# Substitutions in a minibinder against a DUF3806 protein

The target is a DUF3806 domain-containing protein from unclassified Gammaproteobacteria: MQLGLLLVATLFSSAAQAQESVFTTLSPEELAEYQFDDSEIPFEVSDINLGQRAIMERQRRQIRDLMQRHFGSDRLRGDDADLVRFQQLIDDQRIRSSDVSTWQALGIAFGDLLVARHGLQWVVYEDEYGASKALRWRQTDNFVFPVTLFSKRVQFEEAIDVVNLYAELSQTITAFKARPEPLQMP

The starting binder has 94 residues: MSELRRKLEEVKNFLIEELGLSEEEAEAFVEAVVKVYKKYYPQNKRAAIRMVKAVKELYAEKIKKVLGDEEALRALEIIDEAYERLLKALSKNQ

Here is the predicted structure of the unmutated complex.
Amino acid sequence: MQLGLLLVATLFSSAAQAQESVFTTLSPEELAEYQFDDSEIPFEVSDINLGQRAIMERQRRQIRDLMQRHFGSDRLRGDDADLVRFQQLIDDQRIRSSDVSTWQALGIAFGDLLVARHGLQWVVYEDEYGASKALRWRQTDNFVFPVTLFSKRVQFEEAIDVVNLYAELSQTITAFKARPEPLQMP
Amino acid sequence: MSELRRKLEEVKNFLIEELGLSEEEAEAFVEAVVKVYKKYYPQNKRAAIRMVKAVKELYAEKIKKVLGDEEALRALEIIDEAYERLLKALSKNQ
């Protein structure tokens, strides 16, 4: 069927239009013409349990230890100065690309800045693809996912600009806060 | 290399073997899905998944228009499997 499907399409068409490969990428026009479904993906939220908190504390210690080794100080200020130091760790190649665990620990430390700045809550978010730690705005259905932020960019072989990523996520979070659906408003 | 790149390569090979795609066609297919996913993640994982599923539906309609509904059945099964493997790989917590 596989080779036969391609060959059959070629053999049945005497005109080039019918022989166009259907497996090419979609054009911007094709994407714009379709109305995408906005239906919600099913998910569940739960609290961070004791074991998960212990793992997160180990990840936080891991980053503080890395900071101590590289800068001579393990202090995280909880402000934009931390972003600069995170960028320096990345630029100085202090985390190997294969070290997913340490990239995720950096995601926890980065997420802690978002908590401090924006008042988000760490939760466990689970959908059909698995469970992950996420940052939630109050009790809304609004989340950001900082834990794999860096590890995924490394896996995609993309440059990491920590300040820009922080700005983009902050912008997203500000939009969450502007939404008019807080059923639990006092 | 990375576990994610290995999984993407597996999907590319699956498409070549099952649909008879060229290397270039399979690469473009996988890259298009990844590009859509990355546009929304990590800001909105749910939107990323939703948009990839929407792109799958778009491809399905395109294939049906070219091949007809009956001729498309086998190809659509293979495409559904490819998309599910891609979504699982992209959405894995690592």

In the starting model, the binder's four helices meet a site that mixes aromatic rings, including target F36, Y129, F145 and F156, with acidic groups, including target D38, D127, E157 and E158. Every structure and outcome here is a prediction, with no affinity measurement behind it.

Each variant is made from, and compared with, the best design so far, called the reference. Substituted residues are always the binder's, and the partners they contact are the target's.

1. What happens with R50→H in helix 3 and S91→E in helix 4, where R50 forms a salt bridge with target D38 and S91 rests against Y129? The prediction is essentially unchanged, and the starting design remains the reference. H50 lies against target F36 and I41, perhaps making up for the lost bridge, while E91 keeps Y129 but approaches the like charge of D127.

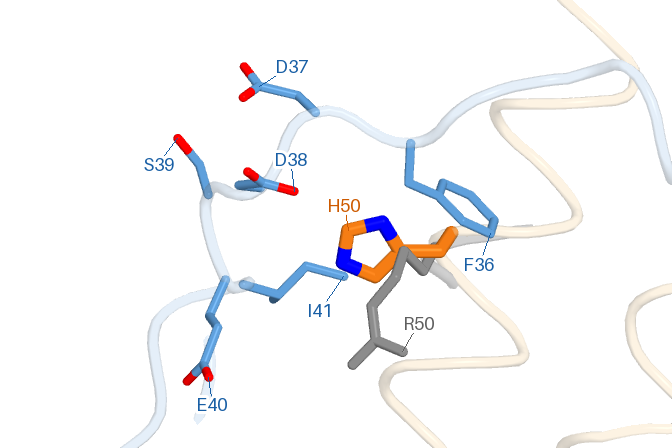
R50→H near target F36, D38 and I41, with the old side chain gray, the new one orange and target residues blue. The close-ups each come from a single predicted structure, whose polar contacts are dashed; a bond that most other predictions lack is treated as absent in the text.

2. Does A75→R matter, at a helix 4 position with no steady target contact? It makes no appreciable predicted difference and is set aside. The pose shifts and R75 reaches target F12, so an added contact need not mean a better design.

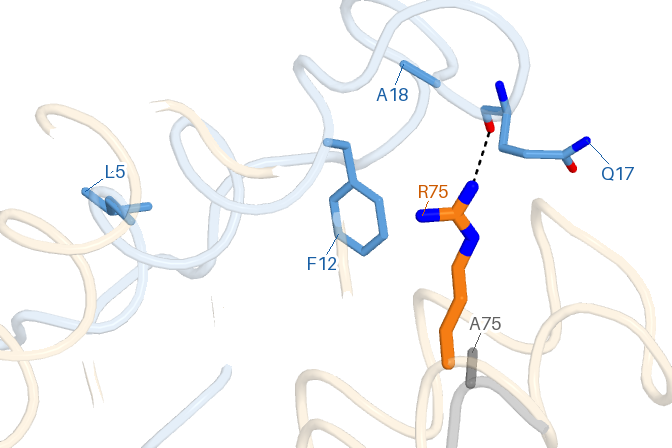
A75→R with target L5, F12, Q17 and A18.

3. What about L90→W in helix 4, where leucine touches target F156 and hydrogen-bonds through its backbone to K152? This is a predicted gain, and the variant becomes the reference. W90 keeps both contacts and also packs against K152. The broader ring may fill this patch better in this pose, though a new hydrogen bond from binder S2 to target Q155 could contribute.

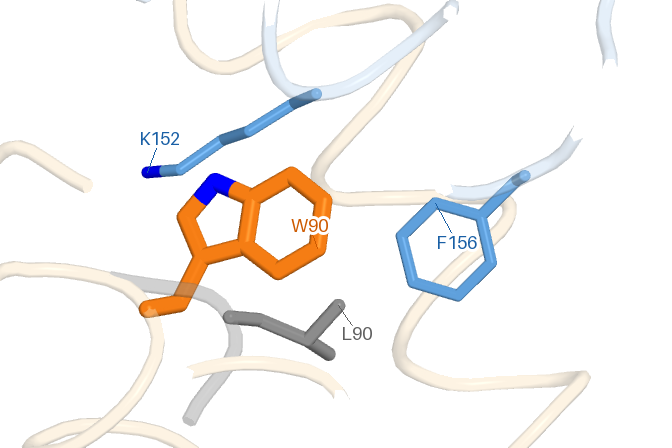
L90→W beside target K152 and F156.

4. In helix 3, K45 touches target Y125 and F145 and pairs with D127, while E57 lies against Y34. How do K45→P and E57→K fare together? They bring a large predicted loss and are discarded. The pose shifts, P45 retains only F145, and K57 scarcely reaches Y34. Losing a salt bridge while weakening the Y34 contact may be responsible, but neither substitution is tested alone.

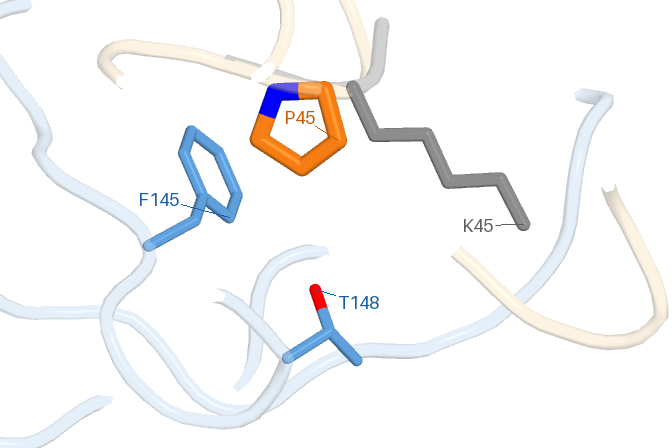
K45→P near target F145 and T148, with the old binder laid onto the new pose.

5. And if K45→P comes with R46→H, replacing a helix 3 arginine that touches target I41 and F43 and hydrogen-bonds to the backbone of D141? The result is a predicted gain, and both join W90 in the reference. In a shifted pose, P45 touches target F145, while H46 nestles among Y125, D127, S132 and F145, hydrogen-bonding to D127 and S132. Proline is evidently tolerated at the start of this helix, perhaps because histidine takes over the engagement of D127.

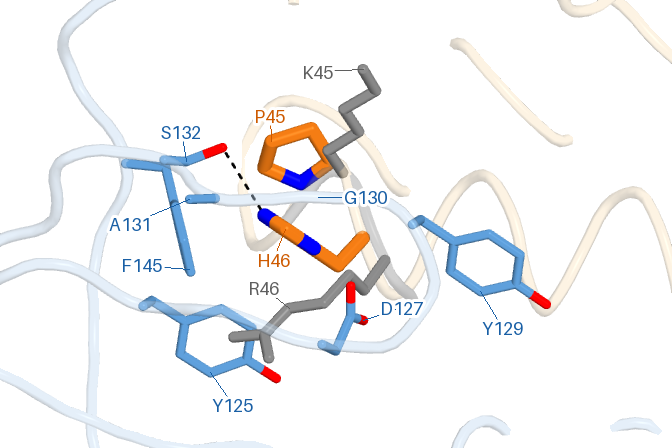
R46→H and K45→P among target Y125, D127, S132 and F145, with the old binder laid onto the new pose.

6. K38 in helix 2 lies against target F156 and forms a salt bridge with E158, while V55 in helix 3 grazes L26 and L31. What follows from K38→N and V55→E? A large predicted loss rules the pair out. The pose shifts, N38 makes a backbone hydrogen bond to target R153, and E55 meets L26. Both the missing bridge and a charge placed against leucine are plausible costs.

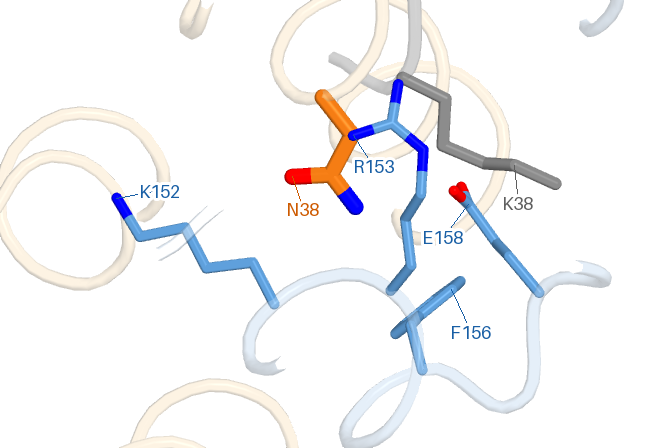
K38→N with target K152, R153, F156 and E158.

7. What do H46→S and I63→M do in helix 3, given histidine's network around target D127 and S132 and isoleucine's contact with F23? They produce a predicted loss, so the reference stands. M63 still touches F23. S46 bonds to D127 and touches Y129 but gives up Y125, S132 and F145, suggesting that serine is too small to replace the ring.

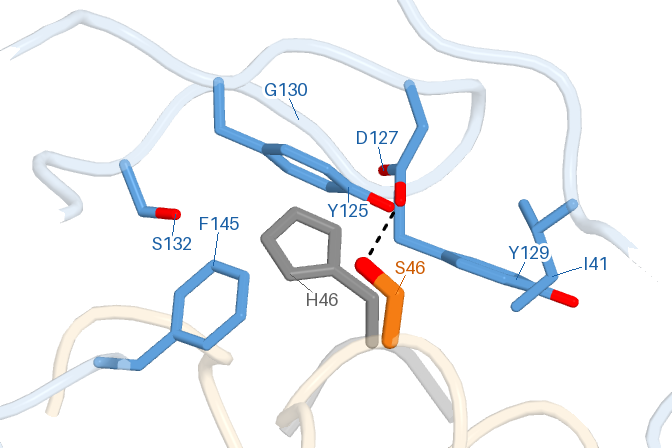
H46→S among target Y125, D127, Y129, S132 and F145.

8. Loop residue L21 touches target F23, and A54 in helix 3 touches Y34. How does the design respond to L21→V and A54→I? The prediction holds level, and neither is kept. V21 still reaches F23 and I54 adds F36 to Y34, so these aromatic patches seem to accept hydrophobic partners of different sizes.

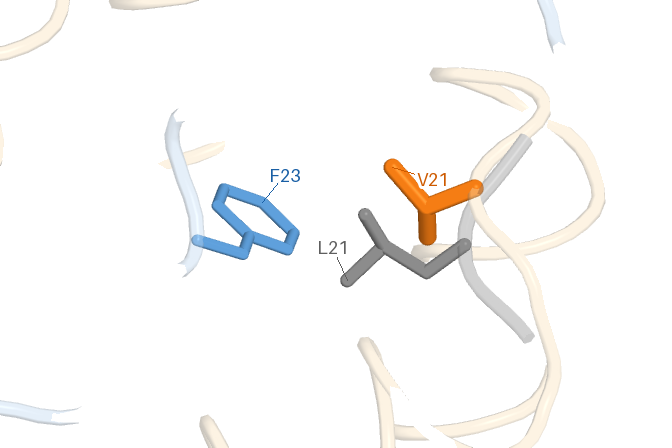
L21→V beside target F23.

9. What of K38→M alone, replacing the lysine that meets target F156 and E158 with an uncharged chain of similar length? The predicted loss is large, and lysine stays. M38 packs against target R153, F156 and E158 but cannot form a salt bridge, and the bridge from binder R5 to target E157 also disappears. Together with the asparagine variant, this suggests that position 38 needs its positive charge.

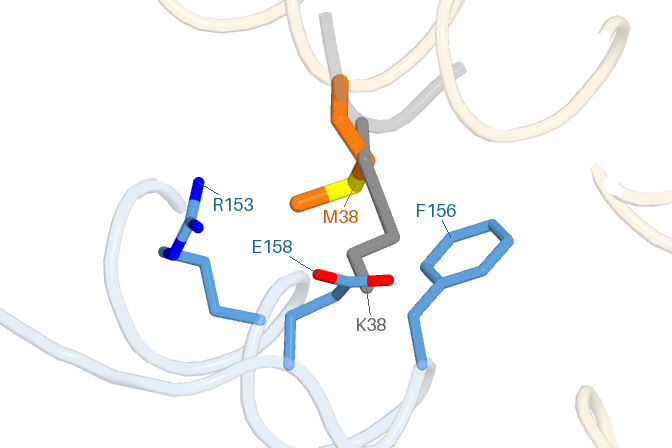
K38→M with target R153, F156 and E158.

10. In helix 3, Y59 touches target V22, F23 and L26, while K62 touches V22 and pairs with E30. Where do Y59→W and K62→E lead? There is neither a predicted gain nor a loss, and the reference is retained. W59 lies against F23 and L31, while E62 has no steady partner. This salt bridge appears more dispensable than the one at position 38.

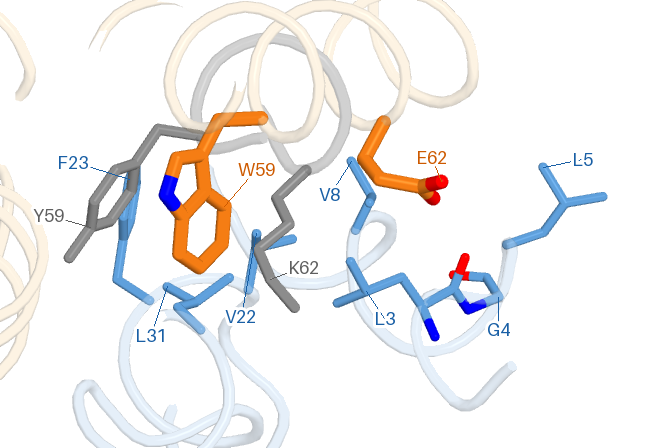
Y59→W and K62→E near target V22, F23 and L31.

11. What if L21→V, in the loop by target F23, is paired with E61→D, at a helix 3 position that only brushes Y34? Little changes in the prediction, and the pair is dropped. V21 keeps F23 and D61 remains marginal, probably because both substitutions preserve the original chemistry.

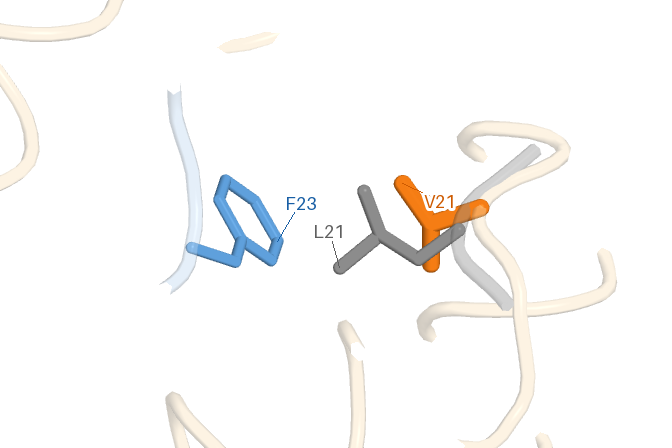
L21→V next to target F23.

12. Does E61→I, removing the charge at that glancing contact with target Y34, make a difference? The predicted outcome is about the same, so glutamate remains. I61 hardly reaches Y34 either, which suggests that the position is too peripheral for its charge to matter.

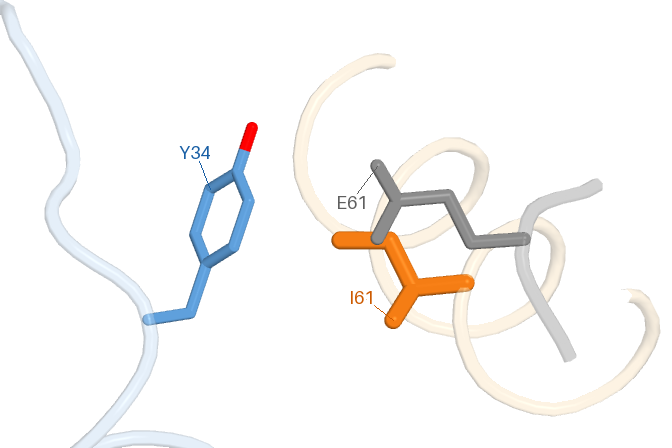
E61→I near target Y34.

13. V36 in helix 2 skims target L31, and A47 in helix 3 has no steady partner. What comes of V36→T and A47→L? The variant is predicted to match the reference and is not adopted. T36 makes no lasting contact and L47 only grazes target D38, so neither seems to bear much of the interface.

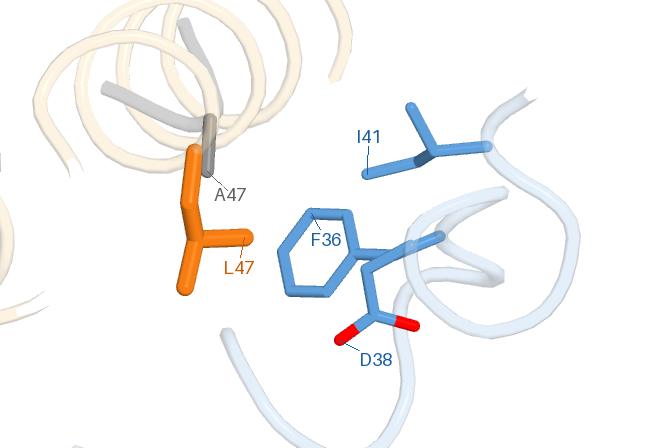
A47→L with target F36, D38 and I41.

14. In helix 2, F29 brushes target F23, while Y41 lies against K152 and F156 and hydrogen-bonds to the backbone of R153. How do F29→P and Y41→R perform? The pair gives a predicted loss and is left behind. P29 touches F23, and R41 forms a salt bridge with target E158 as binder K38 loses its own. Lost aromatic packing, competition for E158 or proline straining the helix could each contribute.

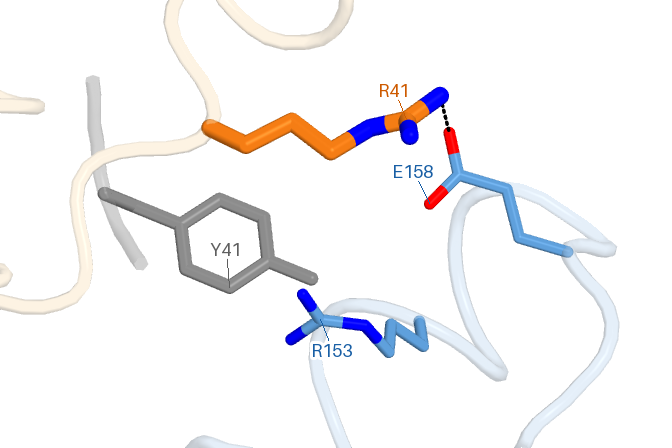
Y41→R near target R153 and E158, with the old binder laid onto the new pose.

15. What happens in helix 3 with L58→A and K62→E, when leucine touches target L26, E30 and Y34 and lysine meets V22 and E30? The prediction is comparable, leaving the reference in place. The pose shifts, A58 skims L26 and L31, and E62 settles against V22 and L26. That adjustment may absorb the loss of packing and of the salt bridge.

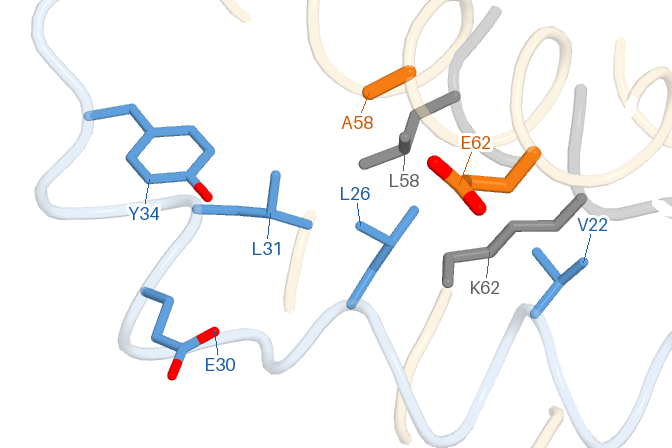
K62→E and L58→A among target V22, L26, E30, L31 and Y34.

16. What does one extra methylene do in N44→Q, where the loop before helix 3 rests on target F145? It causes a large predicted loss, and asparagine is retained. Q44 makes only glancing contact with F145 and K152, and binder H46 loses its hydrogen bond to target S132. The longer side chain may disturb the seating of the neighbouring helix.

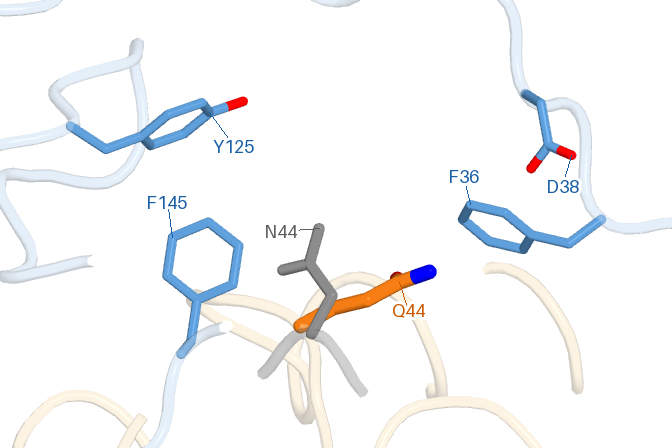
N44→Q with target F36, D38, Y125 and F145.

17. E25 in helix 2 touches target F23, while W90 touches F156 and bonds through its backbone to K152. What results from E25→Q and W90→L? A predicted gain makes this the new reference. Q25 has no steady contact, and L90 preserves both interactions. Elsewhere, binder L19, A32 and V55 pick up target F23, T25 and L31, respectively. Tryptophan's extra packing against K152 is already absent before this change, which may make it dispensable, but the contacts do not show which substitution helps.

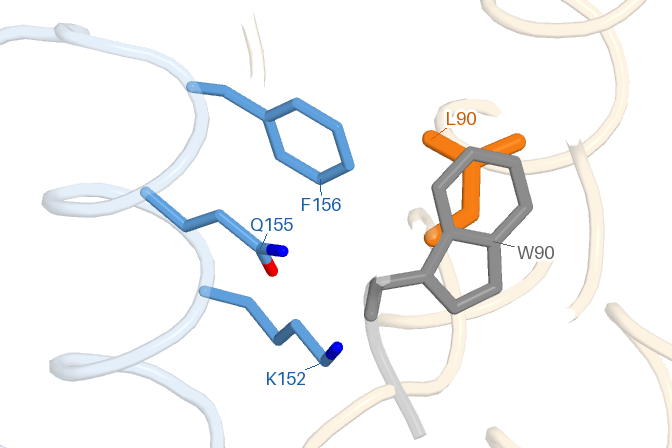
W90→L beside target K152, Q155 and F156.

The best design overall is variant 17, a large predicted gain over the start. It carries E25→Q, K45→P and R46→H, with leucine restored at position 90: MSELRRKLEEVKNFLIEELGLSEEQAEAFVEAVVKVYKKYYPQNPHAAIRMVKAVKELYAEKIKKVLGDEEALRALEIIDEAYERLLKALSKNQ

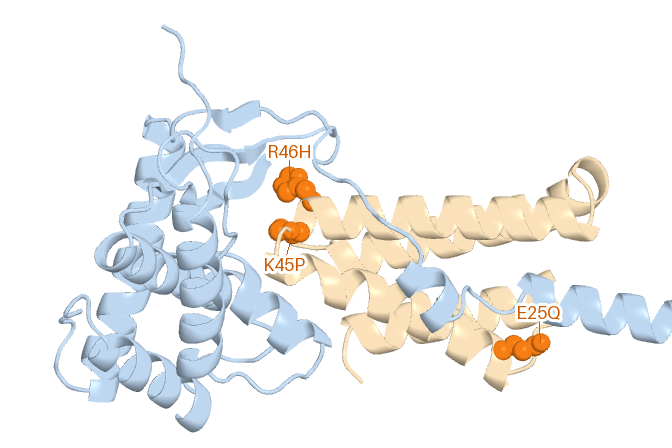
The final complex, with the target pale blue, the binder pale orange and side chains that differ from the start as orange spheres.

What, then, does this target want? The predictions favor lysine at binder position 38, pairing with target E158, and histidine at 46, combining ring packing with hydrogen bonds to target D127 and S132. Against target F145 they favor compact asparagine at 44, and they accept proline at 45 in company with H46. Tyrosine at 41 and a hydrophobic side chain at 90 suit the patch around target K152 and F156.

Binder positions 21, 54, 58, 59, 61 and 62 appear more forgiving. The clearest things to avoid are neutralizing position 38 and lengthening 44. On the less direct evidence of paired substitutions, the predictions also disfavor serine at 46, proline at 29 with arginine at 41, and glutamate at 55 or lysine at 57, which face target L26 and Y34, respectively.